The target was barrier-to-autointegration factor 1 from Rhabditida.

Target sequence: MSTSVKHREFIGEPMGDKEVTAIAGIGETYGKKLAEKGYDKAYVLLGQFLLLKKDQEIFIDWLKEEVGVSAQHGKNAAACLHEWTEQYM

Starting nanobody, numbered sequentially along the chain: QVQLVETGGGLVQAGGSLRLSCAASGSTSSIHLFGWFRQAPGKEREFVATIFVIGGSTYYADSVKGRFTISRDNGKNMVYLQMHSLKPEDTAIYYCAAVVIYLGEEVEIYLYWGQGTQVTVSS

A model of the two together, with the target as the first chain:
């Protein structure tokens, strides 16, 4: 799987207090919509991902249902979070 | 640091209703998400519903949409799963789960589970 610069930057360090837009696939438009619902930090989306037991298809569907994230952007976000958990958890 | 205790399970006839409760105790101020899962005999544990503490957004598995409602009491650390139109296929042990996030020098994320409550739906 090829990865973006944004993906590599995200997984290259601990998540900290990064905004949700730091996650690959979550740009300014989707990030604003997520933040309006209270999901402004990357760790909140990681929390949801972990609760869903890292099931990427369910996570992708959740992003689509919540804010209309496209399938490809959702896949990018799920892959980014998955790889982060492999590095740091 | 967080304990979860489920109650409200039992035997109910098909088409009936039940309300499950989950009481959270301990370091509950750092809980960001609650969820309900279930495990039928011989099957893997499967997702049922989640609710976010901030904002109250909910999400459901397709198999329960329109029949189950997850909710919580603000400030009481109680989470509920209201189940309607129950089917024999809903028979399972139901588990409450919580995601705890601590914000310090590093962000720490923990997943906690309750012991489960049995729901049995007879035909």
């Amino acid at each position: 799987m090829s990865t973006s610069v944004k993906h590599r930057e995200f997984i290259g360090e601990p998540m900290g207090d990064k905004e949700v837009t730091a996650i690959a696939g979550i740009g300014e438009t989707y990030g604003k919509k997520l933040a309006e619902k209270g999901y402004d930090k990357a760790y909140v989306l990681l929390g949801q991902f972990l609760l869903l037991k890292k099931d990427q298809e369910i996570f992708i569907d959740w992003l689509k249902e919540e804010v209309g994230v496209s399938a490809q952007h959702g896949k990018n976000a799920a892959a980014c979070l998955h790889e982060w958990t492999e590095q740091y958890m | 640091q967080v304990q979860l205790v489920e109650t409200g399970g039992g035997l109910v006839q098909a088409g009936g209703s039940l309300r499950l409760s989950c009481a959270a105790s301990g370091s509950t101020s750092s809980i960001h998400l609650f969820g309900w899962f279930r495990q039928a005999p011989g099957k893997e544990r499967e997702f049922v519903a989640t609710i976010f503490v901030i904002g109250g957004s909910t999400y459901y598995a397709d198999s329960v949409k329109g029949r189950f409602t997850i909710s919580r009491d603000n400030g009481k650390n109680m989470v509920y799963l209201q189940m309607h139109s129950l089917k024999p296929e809903d028979t399972a042990i139901y588990y409450c789960a919580a995601v705890v996030i601590y914000l310090g020098e590093e962000v720490e994320i923990y997943l906690y589970w309750g012991q489960g409550t049995q729901v049995t739906v007879s035909s």

All structures and changes in binding described here were predicted by computation, and none was observed experimentally.

## Step 1: Position 107

Asparagine in place of Val107, in the binder's CDR3, was predicted to impair binding severely. Valine had rested against target Gly16, and the variant could not be placed reliably on the target. A polar amide may have suited this close contact poorly. The starting nanobody remained the working design.

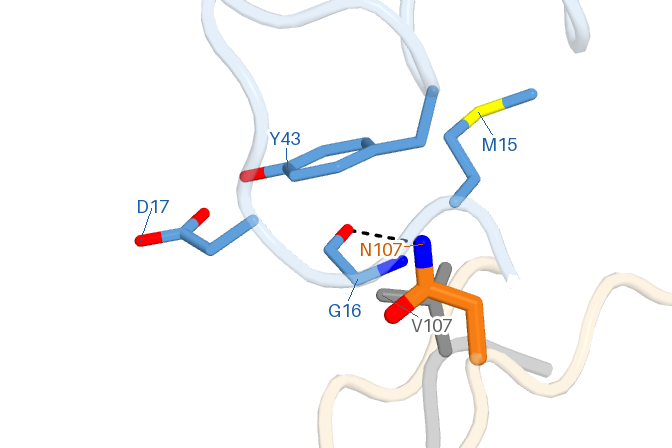
Asparagine (orange) in place of Val107 (gray), with target Met15, Gly16, Asp17 and Tyr43 in blue. Each close-up shows one of several predicted models, with close polar atoms joined by dashes; only those that persist from model to model count as bonds in the text.

## Step 2: Position 101

Aspartate in place of Ile101 in CDR3 had a strongly negative predicted effect and was discarded. Isoleucine had packed against target Tyr43. No dependable structure emerged for the variant, but a short, charged side chain was probably a poor partner for that aromatic ring.

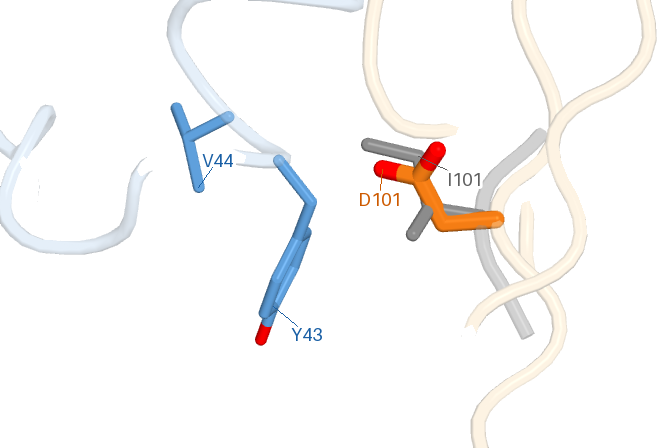
Aspartate in place of Ile101, with target Tyr43 and Val44.

## Step 3: Position 52

Tryptophan in place of Phe52 in CDR2 left predicted binding essentially unchanged. Phenylalanine had touched target Tyr39, Val44, Gln48 and Trp62. Tryptophan kept all but Trp62 and added a hydrogen bond to Gln48, while binder Leu33 lost contact with target Gly47. Gains and losses apparently cancelled, and the working design kept phenylalanine.

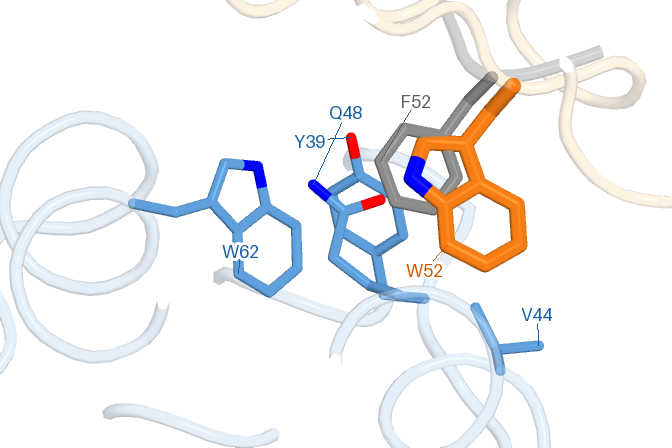
Tryptophan in place of Phe52, with target Tyr39, Val44, Gln48 and Trp62.

## Step 4: Position 109

With threonine in place of Ile109 in CDR3, the nanobody was predicted to bind worse, so the edit was dropped. Isoleucine had lain against target Leu46 and Leu50. Threonine's contacts were uncertain, but being smaller and more polar, it likely covered these leucines less well.

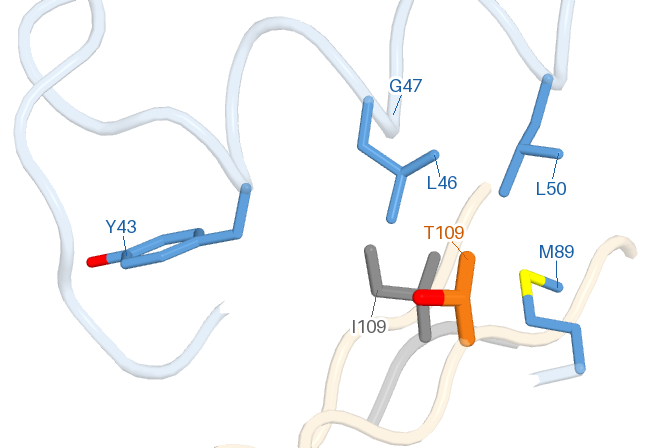
Threonine in place of Ile109, with target Tyr43, Leu46, Gly47 and Leu50.

## Step 5: Position 101

Methionine in place of Ile101 was predicted to impair binding and was not kept. The modelled complex was too uncertain to show whether contact with target Tyr43 survived. Since methionine is also nonpolar, isoleucine's branched, less flexible shape may have mattered alongside its hydrophobicity.

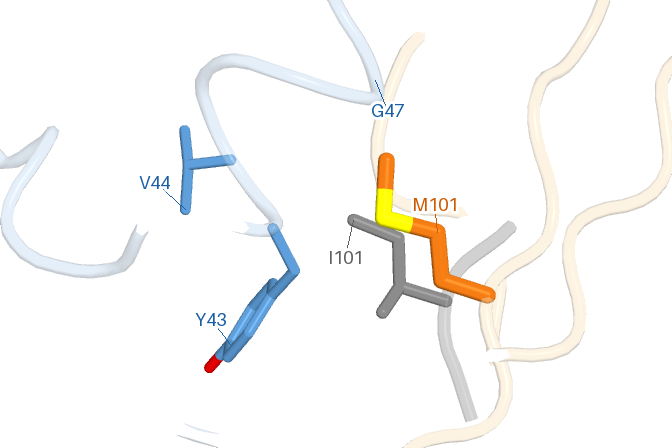
Methionine in place of Ile101, with target Tyr43, Val44 and Gly47.

## Step 6: Position 50

For proline in place of Thr50 in CDR2, the predicted effect was negative, and threonine stayed. It had only grazed target Gln48 and Leu51, and the variant had no reliable placement, so contacts explained little. Proline lacks a backbone amide hydrogen and may have disturbed the local fold.

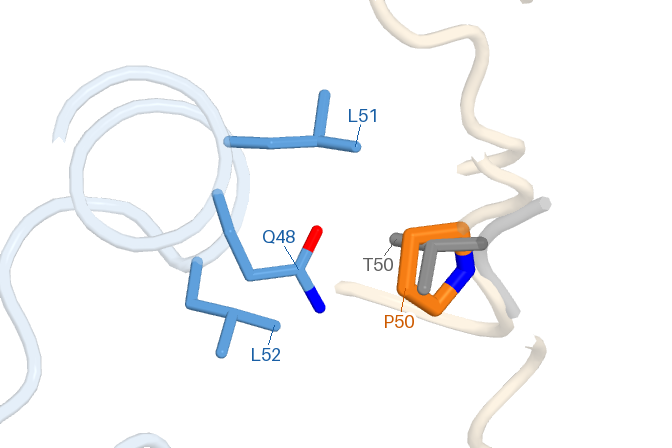
Proline in place of Thr50, with target Gln48, Leu51 and Leu52.

## Step 7: Position 57

Histidine in place of Ser57 in CDR2 was predicted to impair binding and was set aside. Serine had formed a hydrogen bond with target Tyr39. The bulkier ring may not have fitted where the small hydroxyl had, although no trustworthy structure was available to show this.

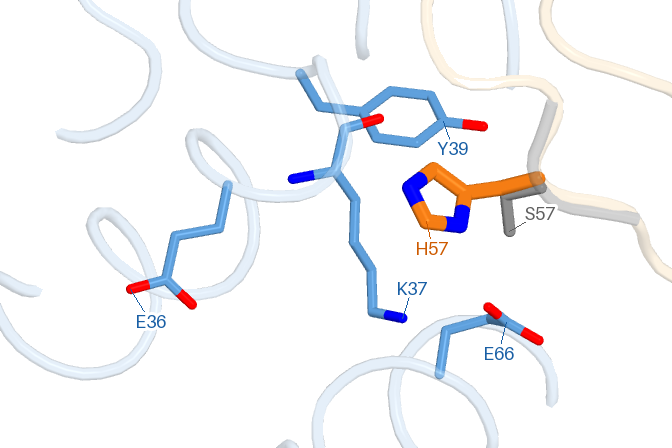
Histidine in place of Ser57, with target Lys37, Tyr39 and Glu66.

## Step 8: Position 59

With histidine in place of Tyr59 in CDR2, the design was predicted to bind worse, and tyrosine was retained. It had packed against target Ile58, Trp62 and Glu65 and hydrogen-bonded to Asp61. Histidine's arrangement was unresolved, but its smaller ring probably could not span the same stretch of helix.

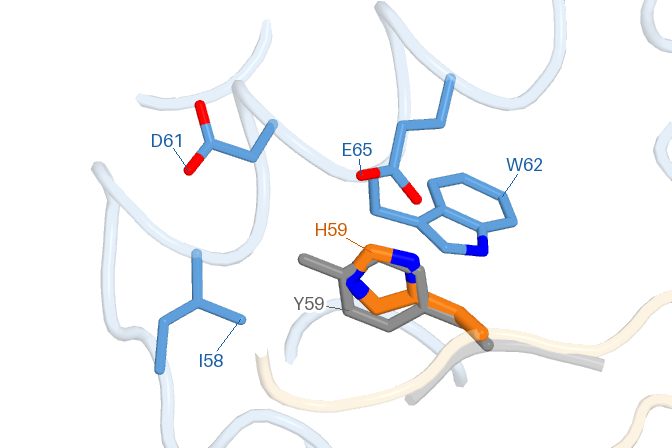
Histidine in place of Tyr59, with target Ile58, Asp61, Trp62 and Glu65.

## Step 9: Position 50

Tyrosine in place of Thr50 had a strongly negative predicted effect and was rejected. Threonine's light contact with target Gln48 and Leu51 did not necessarily mean there was room to spare. The variant gave no credible complex, perhaps because the large ring crowded the interface.

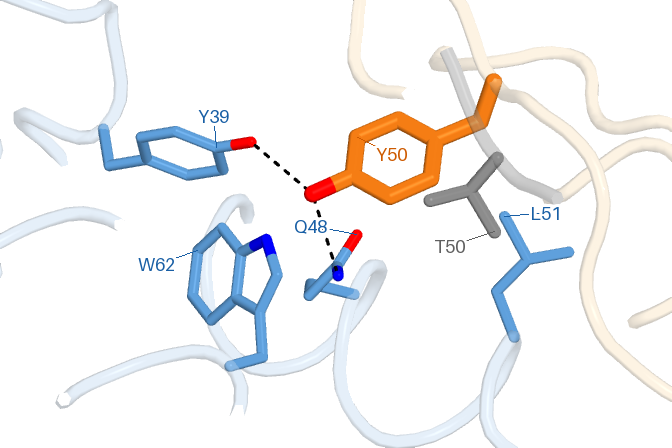
Tyrosine in place of Thr50, with target Tyr39, Gln48, Leu51 and Trp62.

## Step 10: Position 50

Glutamate in place of Thr50 was predicted to impair binding greatly, leaving the working design unchanged. Its contacts could not be assigned, though burying a charge near target Leu51 would likely be costly. Together, the edits here suggested a need for a small, uncharged residue with an ordinary backbone.

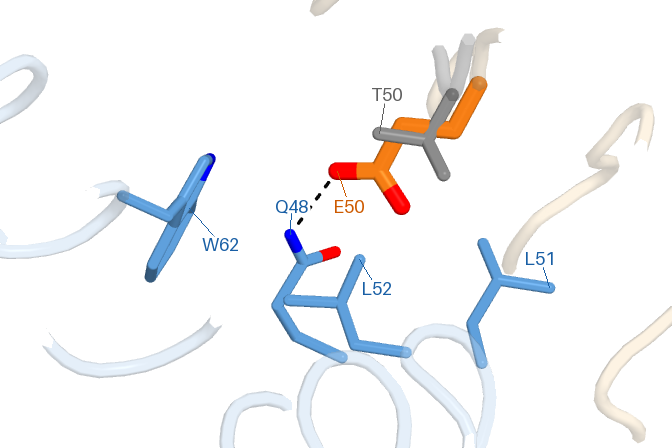
Glutamate in place of Thr50, with target Gln48, Leu51, Leu52 and Trp62.

## Step 11: Position 109

Serine in place of Ile109 had a negative predicted effect and was not adopted. As with threonine, the binding geometry was uncertain. Both results suggested that target Leu46 and Leu50 needed more nonpolar surface than a small hydroxyl-bearing residue could supply.

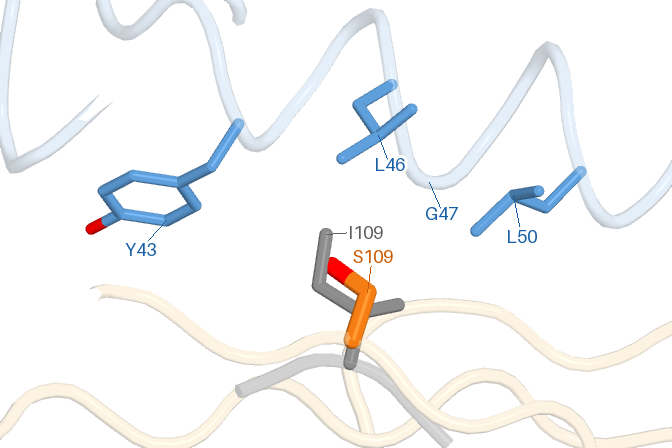
Serine in place of Ile109, with target Tyr43, Leu46, Gly47 and Leu50.

## Step 12: Position 109

Phenylalanine in place of Ile109 was predicted to improve binding and entered the working design. The ring kept isoleucine's contacts with target Leu46 and Leu50 and also reached Tyr43 and Gly47. Glycine has no side chain, so it leaves a hollow on a helix that a flat ring can cover. Fuller coverage plausibly explained the gain, consistent with the losses from threonine and serine.

Elsewhere, binder Arg45 gained a backbone hydrogen bond to target Lys53, binder Tyr59 added packing against target Asp61, and binder Val99 lost contact with target Gly47.

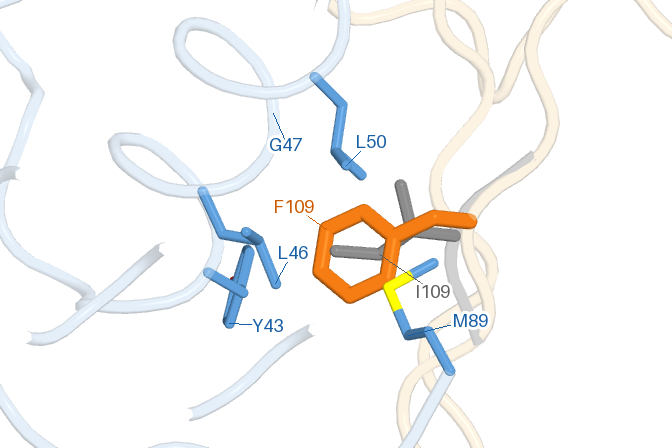
Phenylalanine in place of Ile109, with target Tyr43, Leu46, Gly47, Leu50 and Met89.

## Step 13: Position 99

With tyrosine in place of Val99 in CDR3, the nanobody was predicted to bind far worse than the working design, and the edit was dropped. Valine had touched target Leu51. The variant could not be positioned with confidence, possibly because the long phenolic side chain exceeded the available space.

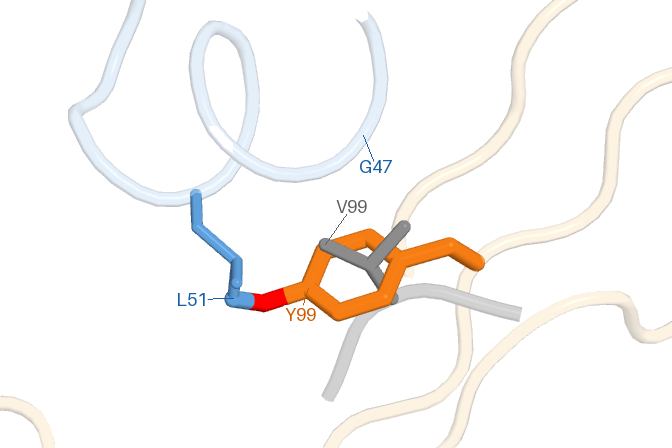
Tyrosine in place of Val99, with target Gly47 and Leu51.

## Step 14: Position 59

Alanine in place of Tyr59 was predicted to impair binding severely and was discarded. Tyrosine had covered target Ile58, Asp61, Trp62 and Glu65, with a hydrogen bond to Asp61, whereas alanine reached only Trp62. Binder Ser57 gained packing and a backbone hydrogen bond with target Tyr39, plus a hydrogen bond to Trp62, but these apparently could not replace the aromatic side chain.

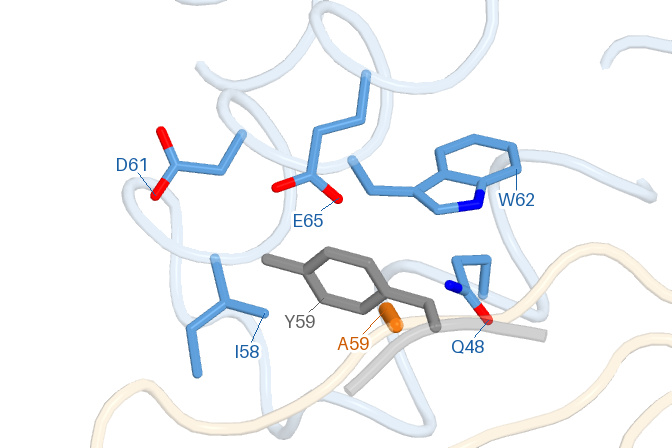
Alanine in place of Tyr59, with target Ile58, Asp61, Trp62 and Glu65.

## Step 15: Position 99

For isoleucine in place of Val99, the predicted effect was positive, and the edit was carried forward with Phe109. Where valine had met only target Leu51, isoleucine also reached Gly47 and Leu50. One extra carbon seemed to fill a space that tyrosine had probably overfilled.

Other contacts shifted too. Binder Phe109 reached target Met89, and binder Trp113 met target Lys53. Binder Phe52 gained target Gly38 but lost Gln48 and Trp62, while binder Thr50 lost a hydrogen bond it had by then formed with target Gln48.

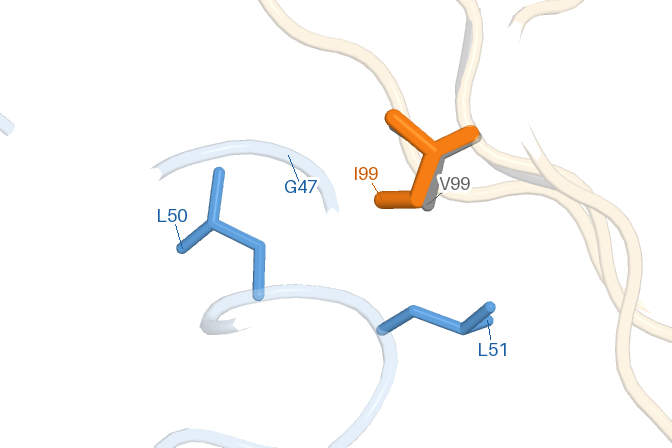
Isoleucine in place of Val99, with target Gly47, Leu50 and Leu51.

## Step 16: Position 52

Asparagine in place of Phe52 was predicted to improve binding greatly and joined the working design. Phenylalanine had lain against target Gly38, Tyr39 and Val44. Asparagine gave up Val44, kept the other contacts and hydrogen-bonded to the backbone of Gly38. Loops often expose backbone groups, and a short amide probably complemented this one better than either aromatic residue had.

Nearby, binder Leu33 gained contact with target Tyr39, and binder Thr50 recovered its hydrogen bond to target Gln48. Binder Ser57 met target Lys37 but lost a hydrogen bond to Glu66. Target Asp61 lost both its hydrogen bond with binder Tyr59 and its presumably repulsive proximity to binder Asp62. The gain may therefore have reflected this wider adjustment as well.

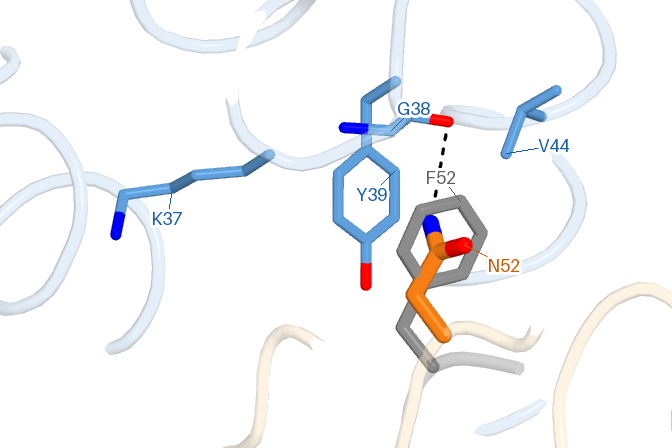
Asparagine in place of Phe52, with target Lys37, Gly38, Tyr39 and Val44.

## Step 17: Position 107

Serine in place of Val107 had a roughly neutral predicted effect, so valine stayed. Valine had by now been contacting target Gly16 and Tyr43. Serine only brushed Gly16, and binder Phe109 lost target Gly47 and Met89, so the contacts did not explain the tolerance. Polarity alone seemed unlikely to account for asparagine's earlier penalty here, which may have depended on its size or on the different surrounding design.

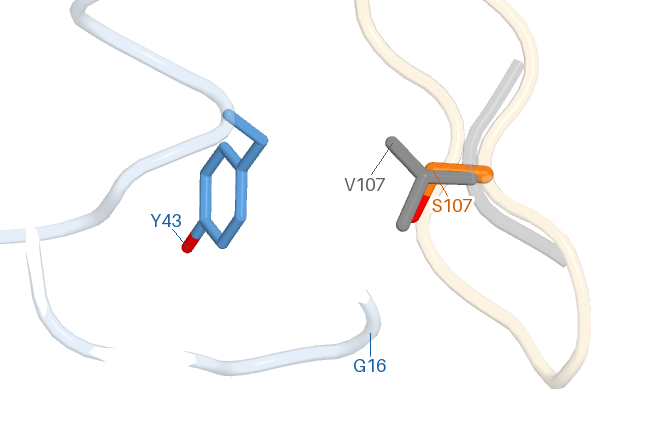
Serine in place of Val107, with target Gly16 and Tyr43.

## Step 18: Position 33

With tyrosine in place of Leu33 in CDR1, the design was predicted to bind worse, and leucine was kept. Tyrosine preserved leucine's contacts with target Tyr39, Gly47 and Gln48, added Leu51 and hydrogen-bonded to the backbone of Val44. Binder Ser57 traded target Lys37 for Tyr39 and a hydrogen bond to Glu66. However, binder Asn52 lost both its packing and its hydrogen bond with target Gly38. The larger ring apparently gained its own contacts at the expense of a more valuable interaction.

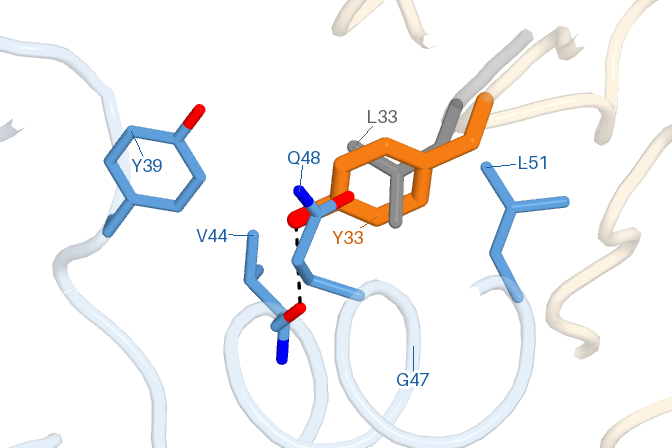
Tyrosine in place of Leu33, with target Tyr39, Val44, Gly47, Gln48 and Leu51.

## The resulting design

The best design combined Asn52, Ile99 and Phe109. It was predicted to bind far better than the starting nanobody, with a confidently modelled interface.

Final sequence: QVQLVETGGGLVQAGGSLRLSCAASGSTSSIHLFGWFRQAPGKEREFVATINVIGGSTYYADSVKGRFTISRDNGKNMVYLQMHSLKPEDTAIYYCAAIVIYLGEEVEFYLYWGQGTQVTVSS

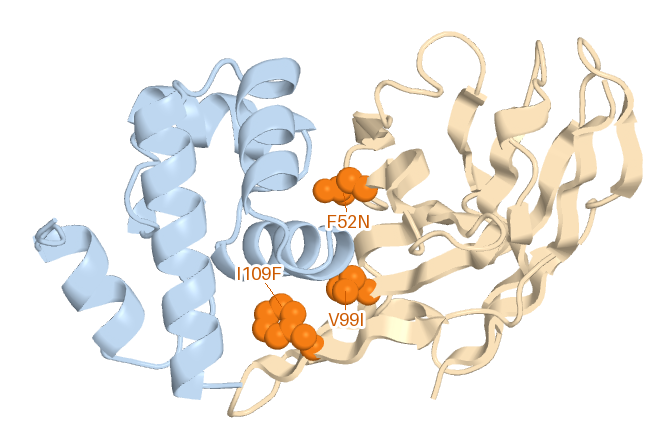
The whole final complex, with the target pale blue, the binder pale orange and the side chains that differ from the start as orange spheres.

The predictions favored nonpolar coverage of the target helix from Tyr43 to Leu52. In the binder, this meant an aromatic ring at 109, branched aliphatic side chains at 99 and 101, and leucine at 33. Binder Leu103 and framework Phe37 and Phe47 also lay against this helix, and binder Lys65 formed a salt bridge with target Glu65, although none of these was varied.

In CDR2, the predictions favored compact polar residues: asparagine at 52 for the backbone of target Gly38, threonine at 50 for target Gln48, and serine at 57. Beside them, they favored a full tyrosine at 59 against target Trp62. They disfavored small polar residues at 109, aspartate or methionine at 101, asparagine at 107, smaller side chains at 59, proline or glutamate at 50, and bulky rings at 33, 50, 57 and 99.